Designing a minibinder for a Streptomyces GNAT family N-acetyltransferase

The target is a GNAT family N-acetyltransferase from Streptomyces.

Target sequence: MRPLCTDAVRAEASALVEDRLGWLARRGLPAPARGDIPALFRDDEHESAGLFEDDILLGCLILNRQPNLAHWGTAGAGPSLFLDHVHTLPGRSDDIVRLITLWASDHAARLGLPHVRAEAPARHDLSVDPIARFLDRLKHMGWEIRGTGQCTNGERTARLELRAEHRHGLTHLIRCTIPLPPGTDRSAS

Starting binder: SREEAYVRLFYESLGRDPDQAAVDALLAFAREMVAEAGGDPRRRLTDDELDDAFYEVASSYLGTRN

A model of the two together, with the target as the first chain:
């Protein structure tokens, strides 16, 4: 995992997102329709990260260390690392989402955050819904469903929470070069 | 068919009202995934095979918010 902190790697992430959304569209498959998602990855005001294999970008996401989860109610209480706009190479989503899940848990723990949180689509009856089977795969990765409700855009979501914990074997799977917050000694600023 | 009904239910989970072309597209994608895994794409798709295709699509919605 590397921080997307240069224009070149931001452009790579934007291109991956465009390729992913274009791949869905060309197949007639449903794609997220909200906003200009590739532009979010070009914007240096968003904290973003990419998973690389031999300098090939496999996946990317936006991180939010101070999410506003008022719409979750009490389930959204306490500090968390929120994962936004997770995108992967086509055809490798399961493997890449598993690696991102392990990394996010470890990274949040290193940041001193007790939780990783995200939202995924949901209708209303998870017991008989095919999306419930998708959510079950996330649960096997360690995600917990905290509830369902409307997100800020009015769509219904499942509210996902993952425990932040150090992953001792992670360095055998993923090299992480994302620095810890530079604010550990602020007297020299 | 059962396969088509299951696909329509998945689209409804995403808040979509699919036409037949959209249903056929997701079924075709699921059959491509079966073929890539070394299976026979001409056989009736199992729920597990459809769930694999659904996972690939739904993963693009992980972390979607405004």
């Amino acid at each position: 995992m590397r921080p997307l902190c240069t224009d070149a790697v931001r452009a790579e992430a934007s291109a991956l997102v465009e390729d992913r959304l274009g791949w869905l569209a060309r197949r007639g498959l449903p794609a997220p329709a909200r906003g200009d998602i590739p532009a979010l990855f070009r914007d240096d005001e968003h904290e973003s990260a990419g998973l690389f294999e031999d300098d090939i970008l496999l996946g990317c996401l936006i991180l939010n260390r101070q999410p506003n989860l008022a719409h979750w109610g009490t389930a959204g209480a306490g500090p968390s690392l929120f994962l936004d706009h997770v995108h992967t190479l086509p055809g490798r989503s399961d493997d890449i989402v598993r690696l991102i899940t392990l990394w996010a848990s470890d990274h949040a723990a290193r940041l001193g955050l007790p939780h990783v949180r995200a939202e995924a689509p949901a209708r209303h009856d998870l017991s008989v819904d095919p999306i419930a089977r998708f959510l079950d795969r996330l649960k096997h990765m360690g995600w917990e469903i905290r509830g369902t409700g409307q997100c800020t855009n009015g769509e219904r979501t499942a509210r996902l929470e993952l425990r932040a914990e150090h992953r001792h074997g992670l360095t055998h799977l993923i090299r992480c070069t994302i620095p810890l917050p530079p604010g550990t000694d602020r007297s020299a600023s | 068919s059962r396969e088509e009904a299951y696909v329509r239910l998945f689209y409804e989970s995403l808040g979509r009202d699919p036409d037949q072309a959209a249903v056929d597209a997701l079924l075709a994608f699921a059959r491509e995934m079966v073929a890539e895994a070394g299976g026979d794409p001409r056989r009736r798709l199992t729920d597990d095979e459809l769930d694999d295709a659904f996972y690939e699509v739904a993963s693009s919605y992980l972390g979607t918010r405004n």

All structures and effects here are computed predictions, with no experiment to confirm them.

Design 1 makes the binder changes E12K and F29M. Glu12 grazes target Arg123, and Phe29 rests on target Trp23 and Leu29. Is the prediction a stronger binder, a weaker binder or no change?

Result: A weaker predicted binder, so the start remains the running best. Both new residues keep the same partners, leaving the loss unexplained by their contacts.

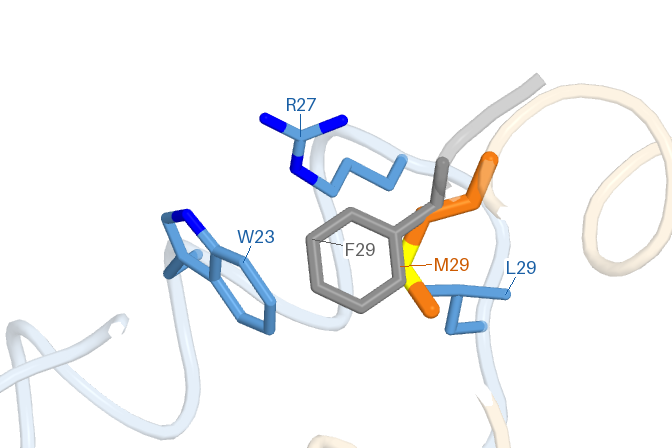
F29M beside target Trp23, Arg27 and Leu29, with the old side chain gray, the new one orange and target residues blue. Throughout, dashed lines are the polar contacts of just the one model drawn; the text follows the consensus of the predictions, so the two can differ.

Design 2 combines Y11L, S13K and T64K. Tyr11 touches target Pro30, Ser13 hydrogen-bonds to target Asp129 and touches Ile131, and Thr64 makes only glancing contact. Would these changes be expected to mature affinity?

Result: No, predicted affinity erodes sharply, and the changes are dropped. The binder cannot be placed reliably, so no contacts explain why.

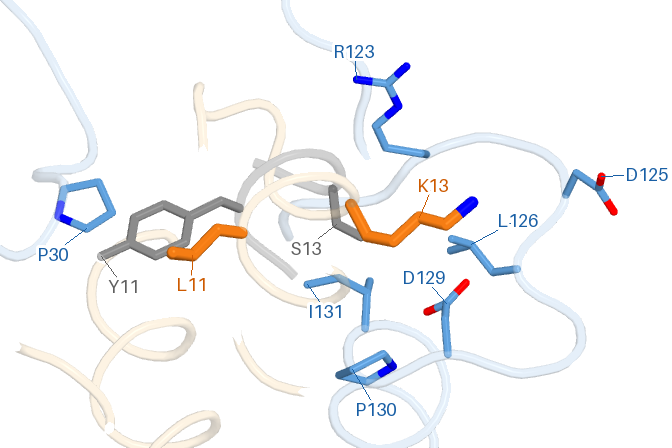
S13K and Y11L with target Pro30, Asp129 and Ile131.

Design 3 makes L9Y and L14S in the first helix. Leu9 lies against target Pro130, and Leu14 against target Pro30 and Pro121. What is the predicted consequence for binding?

Result: Reduced binding is predicted, and the start stays. Tyr9 adds a hydrogen bond to the backbone of target Val128, but Ser14 hardly reaches the target. Lost nonpolar packing may outweigh the new bond.

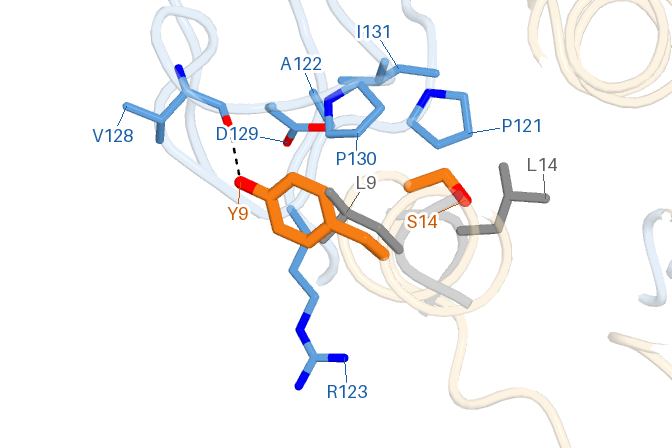
L9Y and L14S near target Pro121, Val128 and Pro130.

Design 4 pairs S60D with R65H. Ser60, in the third helix, hydrogen-bonds to target Arg20 and touches Pro32, while Arg65 in the tail brushes target Phe82, Asp84 and Glu119. Is the modelled binder stronger, weaker or unchanged?

Result: Stronger as modelled, and this becomes the running best. Asp60 forms a salt bridge with target Arg20 and a hydrogen bond to His87, while binder His65 makes little contact. Charge pairing may help, though neither change is tested alone.

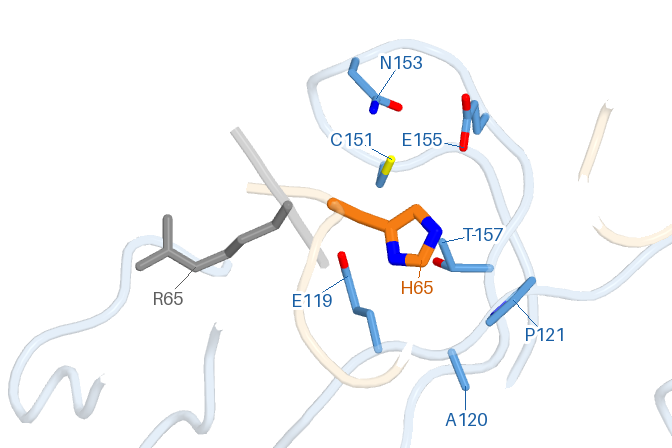
R65H near target Glu119, Cys151 and Asn153.

Design 5 adds L14W and A25L. Leu14 contacts target Pro30 and Pro121, and Ala25, in the second helix, sits on target Gly28. Would this pair be predicted to mature affinity?

Result: No, predicted affinity falls steeply, and design 4 stays. Trp14 gains target Leu29 and Ile131, but Leu25 loses target Gly28, and binder Ser13 and Arg16 lose hydrogen bonds. The added bulk may displace its neighbours.

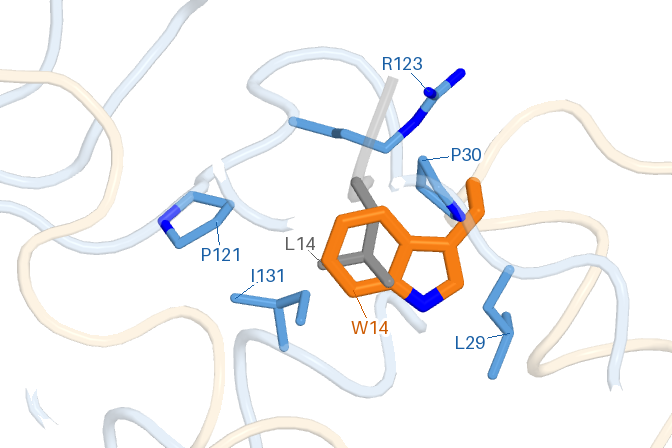
L14W among target Leu29, Pro30, Pro121 and Ile131.

Design 6 makes E32R and V57L. Glu32, in the second helix, forms a salt bridge with target Arg27, and Val57, in the third, touches target Pro30. How does computed binding respond?

Result: Computed binding is reduced, and both changes are dropped. Arg32 puts a positive charge beside target Arg27. Leu57 keeps target Pro30, but binder Leu14 loses it, and binder Ser59 loses its bond to target Arg20. Crowding or repulsion could contribute, and this pair cannot separate them.

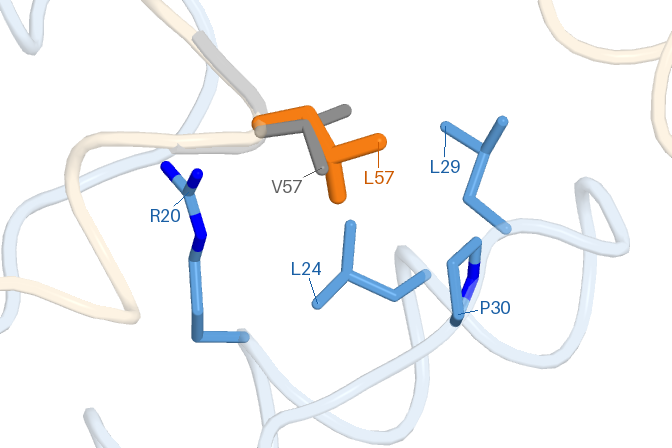
V57L beside target Leu29 and Pro30.

Design 7 combines L9A, F29L and D60S. Leu9 touches target Pro130, Phe29 covers target Trp23, Arg27 and Leu29, and Asp60 bonds to target Arg20 and His87. Which prediction fits: stronger, weaker or no change?

Result: Essentially no predicted change, so design 4 stays. Ala9 still reaches target Pro130, Leu29 of the binder keeps only target Trp23, and Ser60 hydrogen-bonds to target Arg20. The salt bridge at position 60 seems dispensable in this combination.

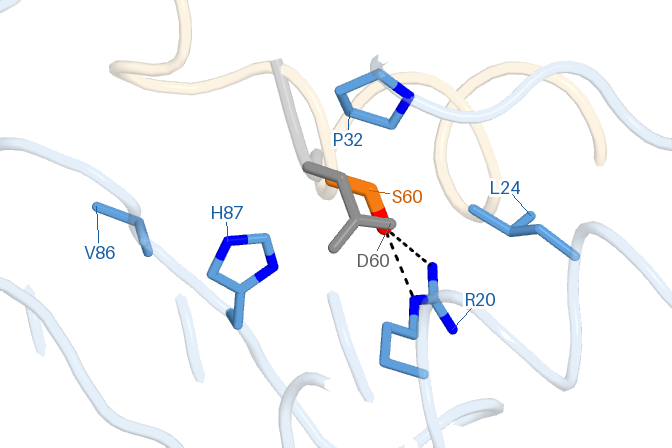
D60S with target Arg20, Pro32 and His87.

Design 8 makes Y6R, Y55M and A58L. Tyr6 touches target Pro130. In the third helix, Tyr55 lies against target Ser93, Asp94, Phe134 and Arg137, and Ala58 against target Phe134. Is affinity expected to mature?

Result: No, predicted affinity stays about flat, and nothing is kept. Arg6 retains target Pro130, Met55 trades target Ser93 and Asp94 for Arg133, and Leu58 adds target Pro121 and Ile131. Gains and losses may cancel.

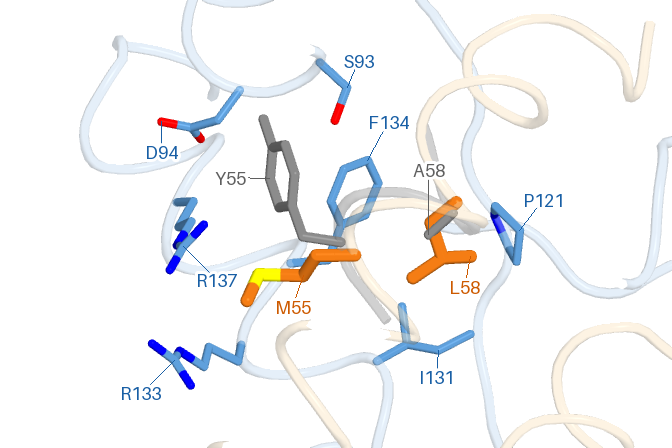
Y55M and A58L near target Ile131, Phe134 and Arg137.

Design 9 combines E56D, L62I and H65Y. Glu56 bonds to target Arg20, Gly91 and Ser93, Leu62 pairs backbones with target Val86, and His65 skims the area around target Cys151. What happens to modelled binding?

Result: Modelled binding is about unaltered, and design 4 stays. Asp56 keeps the salt bridge to target Arg20, Ile62 adds target His85 and Phe134, and Tyr65 settles against target Pro121, Cys151 and their neighbours. Reduced packing at binder position 56 may offset these additions.

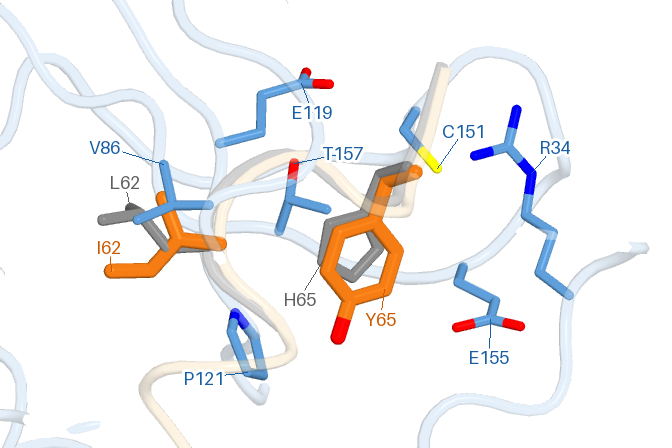
H65Y and L62I with target Val86, Pro121 and Cys151.

Design 10 makes F29M, D60Y and N66E. Phe29 rests on target Trp23, Arg27 and Leu29, Asp60 bonds to target Arg20 and His87, and Asn66 grazes target Arg34. Should the computed binder be stronger, weaker or the same?

Result: Far weaker as computed, so the changes are dropped. Met29 keeps only target Trp23. Tyr60 hydrogen-bonds to target Arg20 and Thr88, but binder positions 56 and 60 both lose their salt bridges. The large ring may disturb the polar network around target Arg20.

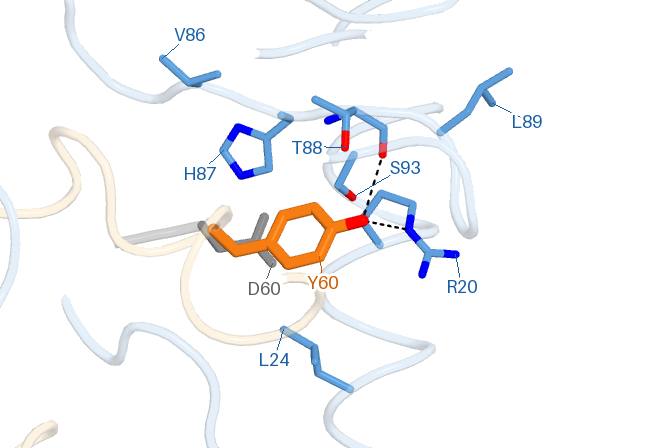
D60Y among target Arg20, Leu24, His87 and Thr88.

Design 11 combines F10Q, E32R and Y55M. Phe10 touches target Pro130 and Ile131, Glu32 pairs with target Arg27, and Tyr55 meets target Ser93, Asp94, Phe134 and Arg137. Would prediction class this set as affinity-maturing?

Result: Yes, predicted affinity matures, and all three changes enter the running best. Gln10 keeps target Pro130, Met55 keeps target Phe134 and Arg137, and binder Phe54 picks up target Ile131. Arg32 again faces a like charge, which is evidently tolerable here. These contacts do not clearly explain the gain.

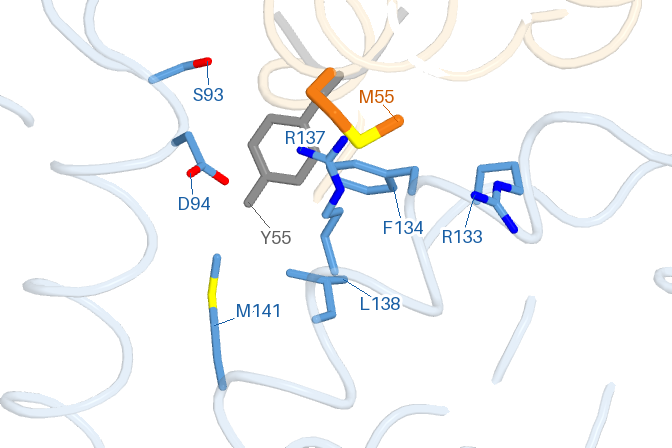
Y55M near target Asp94, Phe134 and Arg137.

Design 12 adds S13A, M55F and N66S. Ser13 hydrogen-bonds to target Asp129, Met55 touches target Phe134 and Arg137, and the backbone of Asn66 bonds to target Arg34. What is the expected effect on binding?

Result: Enhanced binding is predicted, making this the running best. Ala13 and Ser66 give up those bonds, while Phe55 adds target Ser93, Asp94, Val97, Leu138 and Met141. Binder Glu56 and Ser59 gain hydrogen bonds nearby. A ring without tyrosine's hydroxyl plausibly suits this largely nonpolar pocket, although M55F is not tested alone.

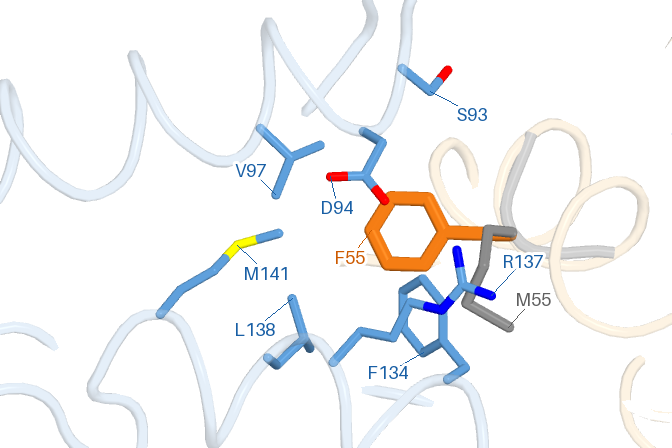
M55F among target Val97, Phe134, Leu138 and Met141.

Design 13 makes L14F, A22T and L62M. Leu14 now only brushes the target, Ala22 grazes target Gly28, and Leu62 lies along target Val86. Does prediction give a stronger binder, a weaker one or no change?

Result: A weaker predicted binder, so design 12 stays. Phe14 reaches target Pro121 and Phe134, Thr22 target Pro30, and Met62 target Trp143. However, binder Arg16 loses target Pro30 and Ala31, suggesting that the new packing comes at the expense of existing contacts.

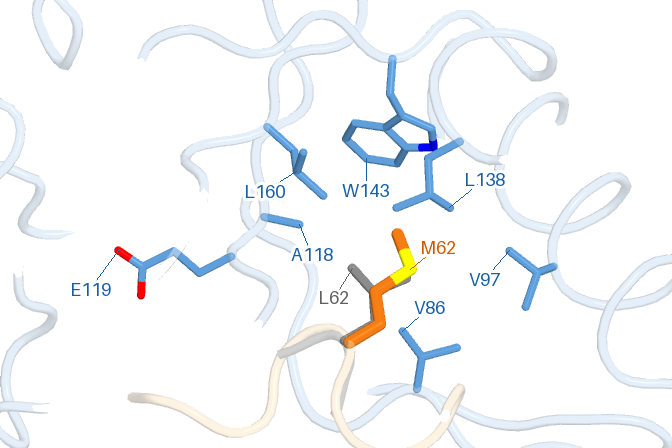
L62M with target Val86 and Trp143.

Design 14 combines Y11K, A13G and H65F. Tyr11 rests on target Pro30, and Ala13 makes little contact. His65 now lies against target Ala120, Pro121, Cys151 and Thr157 and hydrogen-bonds to Glu155. Does modelled affinity mature?

Result: No, modelled affinity erodes greatly, and nothing is kept. Lys11 finds no lasting partner, and Phe65 keeps the packing but loses the bond to target Glu155. Glycine may also loosen the binder's first helix, so any of the three could contribute.

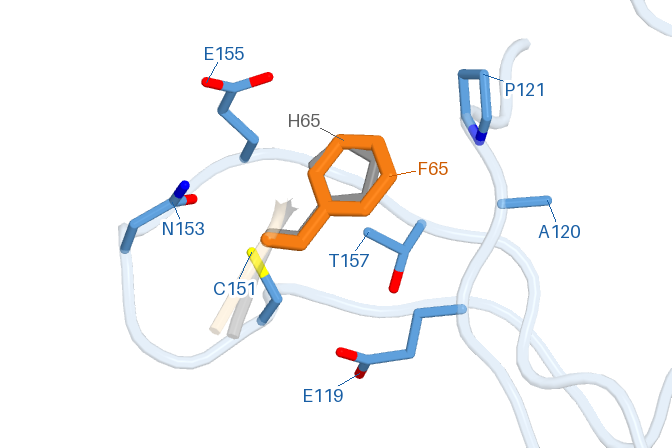
H65F beside target Pro121, Cys151 and Glu155.

Design 15 pairs Q10L with Y61K. Gln10 touches target Pro130. Tyr61, ending the third helix, hydrogen-bonds to the backbone of target Ala31 and leans on Pro32 and Pro121. What follows for predicted binding?

Result: Predicted binding is greatly reduced, and design 12 stays. No dependable bound structure emerges. Replacing a ring between prolines with a flexible, charged chain is a plausible cause, but Q10L cannot be excluded.

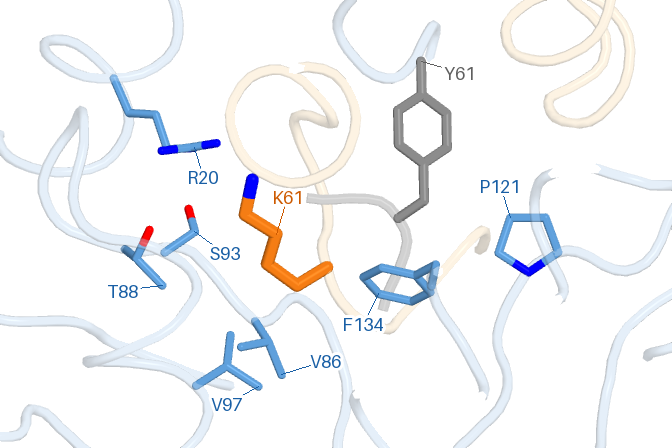
Y61K laid onto the earlier design's pose, with target Val86, Pro121 and Phe134.

Design 16 makes D51P, V57L and L62D. Asp51 touches target Arg133, Val57 touches target Leu29 and Pro30, and Leu62 lies along target Val86. Is the expected binder stronger, weaker or unchanged?

Result: Far weaker by prediction, and the changes are dropped. The binder's placement is uncertain. Proline may distort its third helix, and Asp62 may put a charge in nonpolar surroundings.

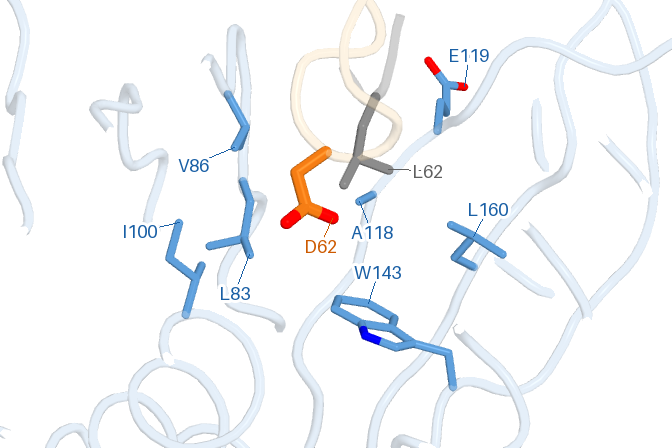
L62D with target Val86, Trp143 and Leu160.

The overall best is design 12, predicted to bind far better than the start, with a confidently modelled interface. It carries F10Q, S13A, E32R, Y55F, S60D, R65H and N66S.

Final binder: SREEAYVRLQYEALGRDPDQAAVDALLAFARRMVAEAGGDPRRRLTDDELDDAFFEVASDYLGTHS

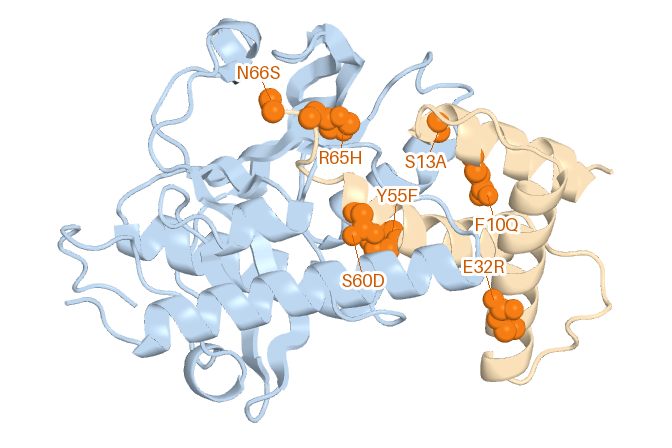
The final complex, with the target pale blue, the binder pale orange and side chains that differ from the start as orange spheres.

The predictions favor an interface carried by the binder's third helix and tail. Position 55 suits a nonpolar ring reaching target Val97, Phe134, Leu138 and Met141. An acid at 56 and small polar or acidic residues at 59 and 60 suit target Arg20. Binder Tyr61 fits between target Pro32 and Pro121, while binder Leu62 and Gly63 pair backbones with target Val86, His85 and Glu119. Binder Tyr11 and Phe29 supply rings for target Pro30, Trp23 and Leu29.

The predictions disfavor designs with serine or a large ring replacing binder Leu14, leucine at 57, methionine at 29, tyrosine at 60, proline at 51, or a charge at 11, 61 or 62. Every change comes with others, so each of these preferences remains an inference.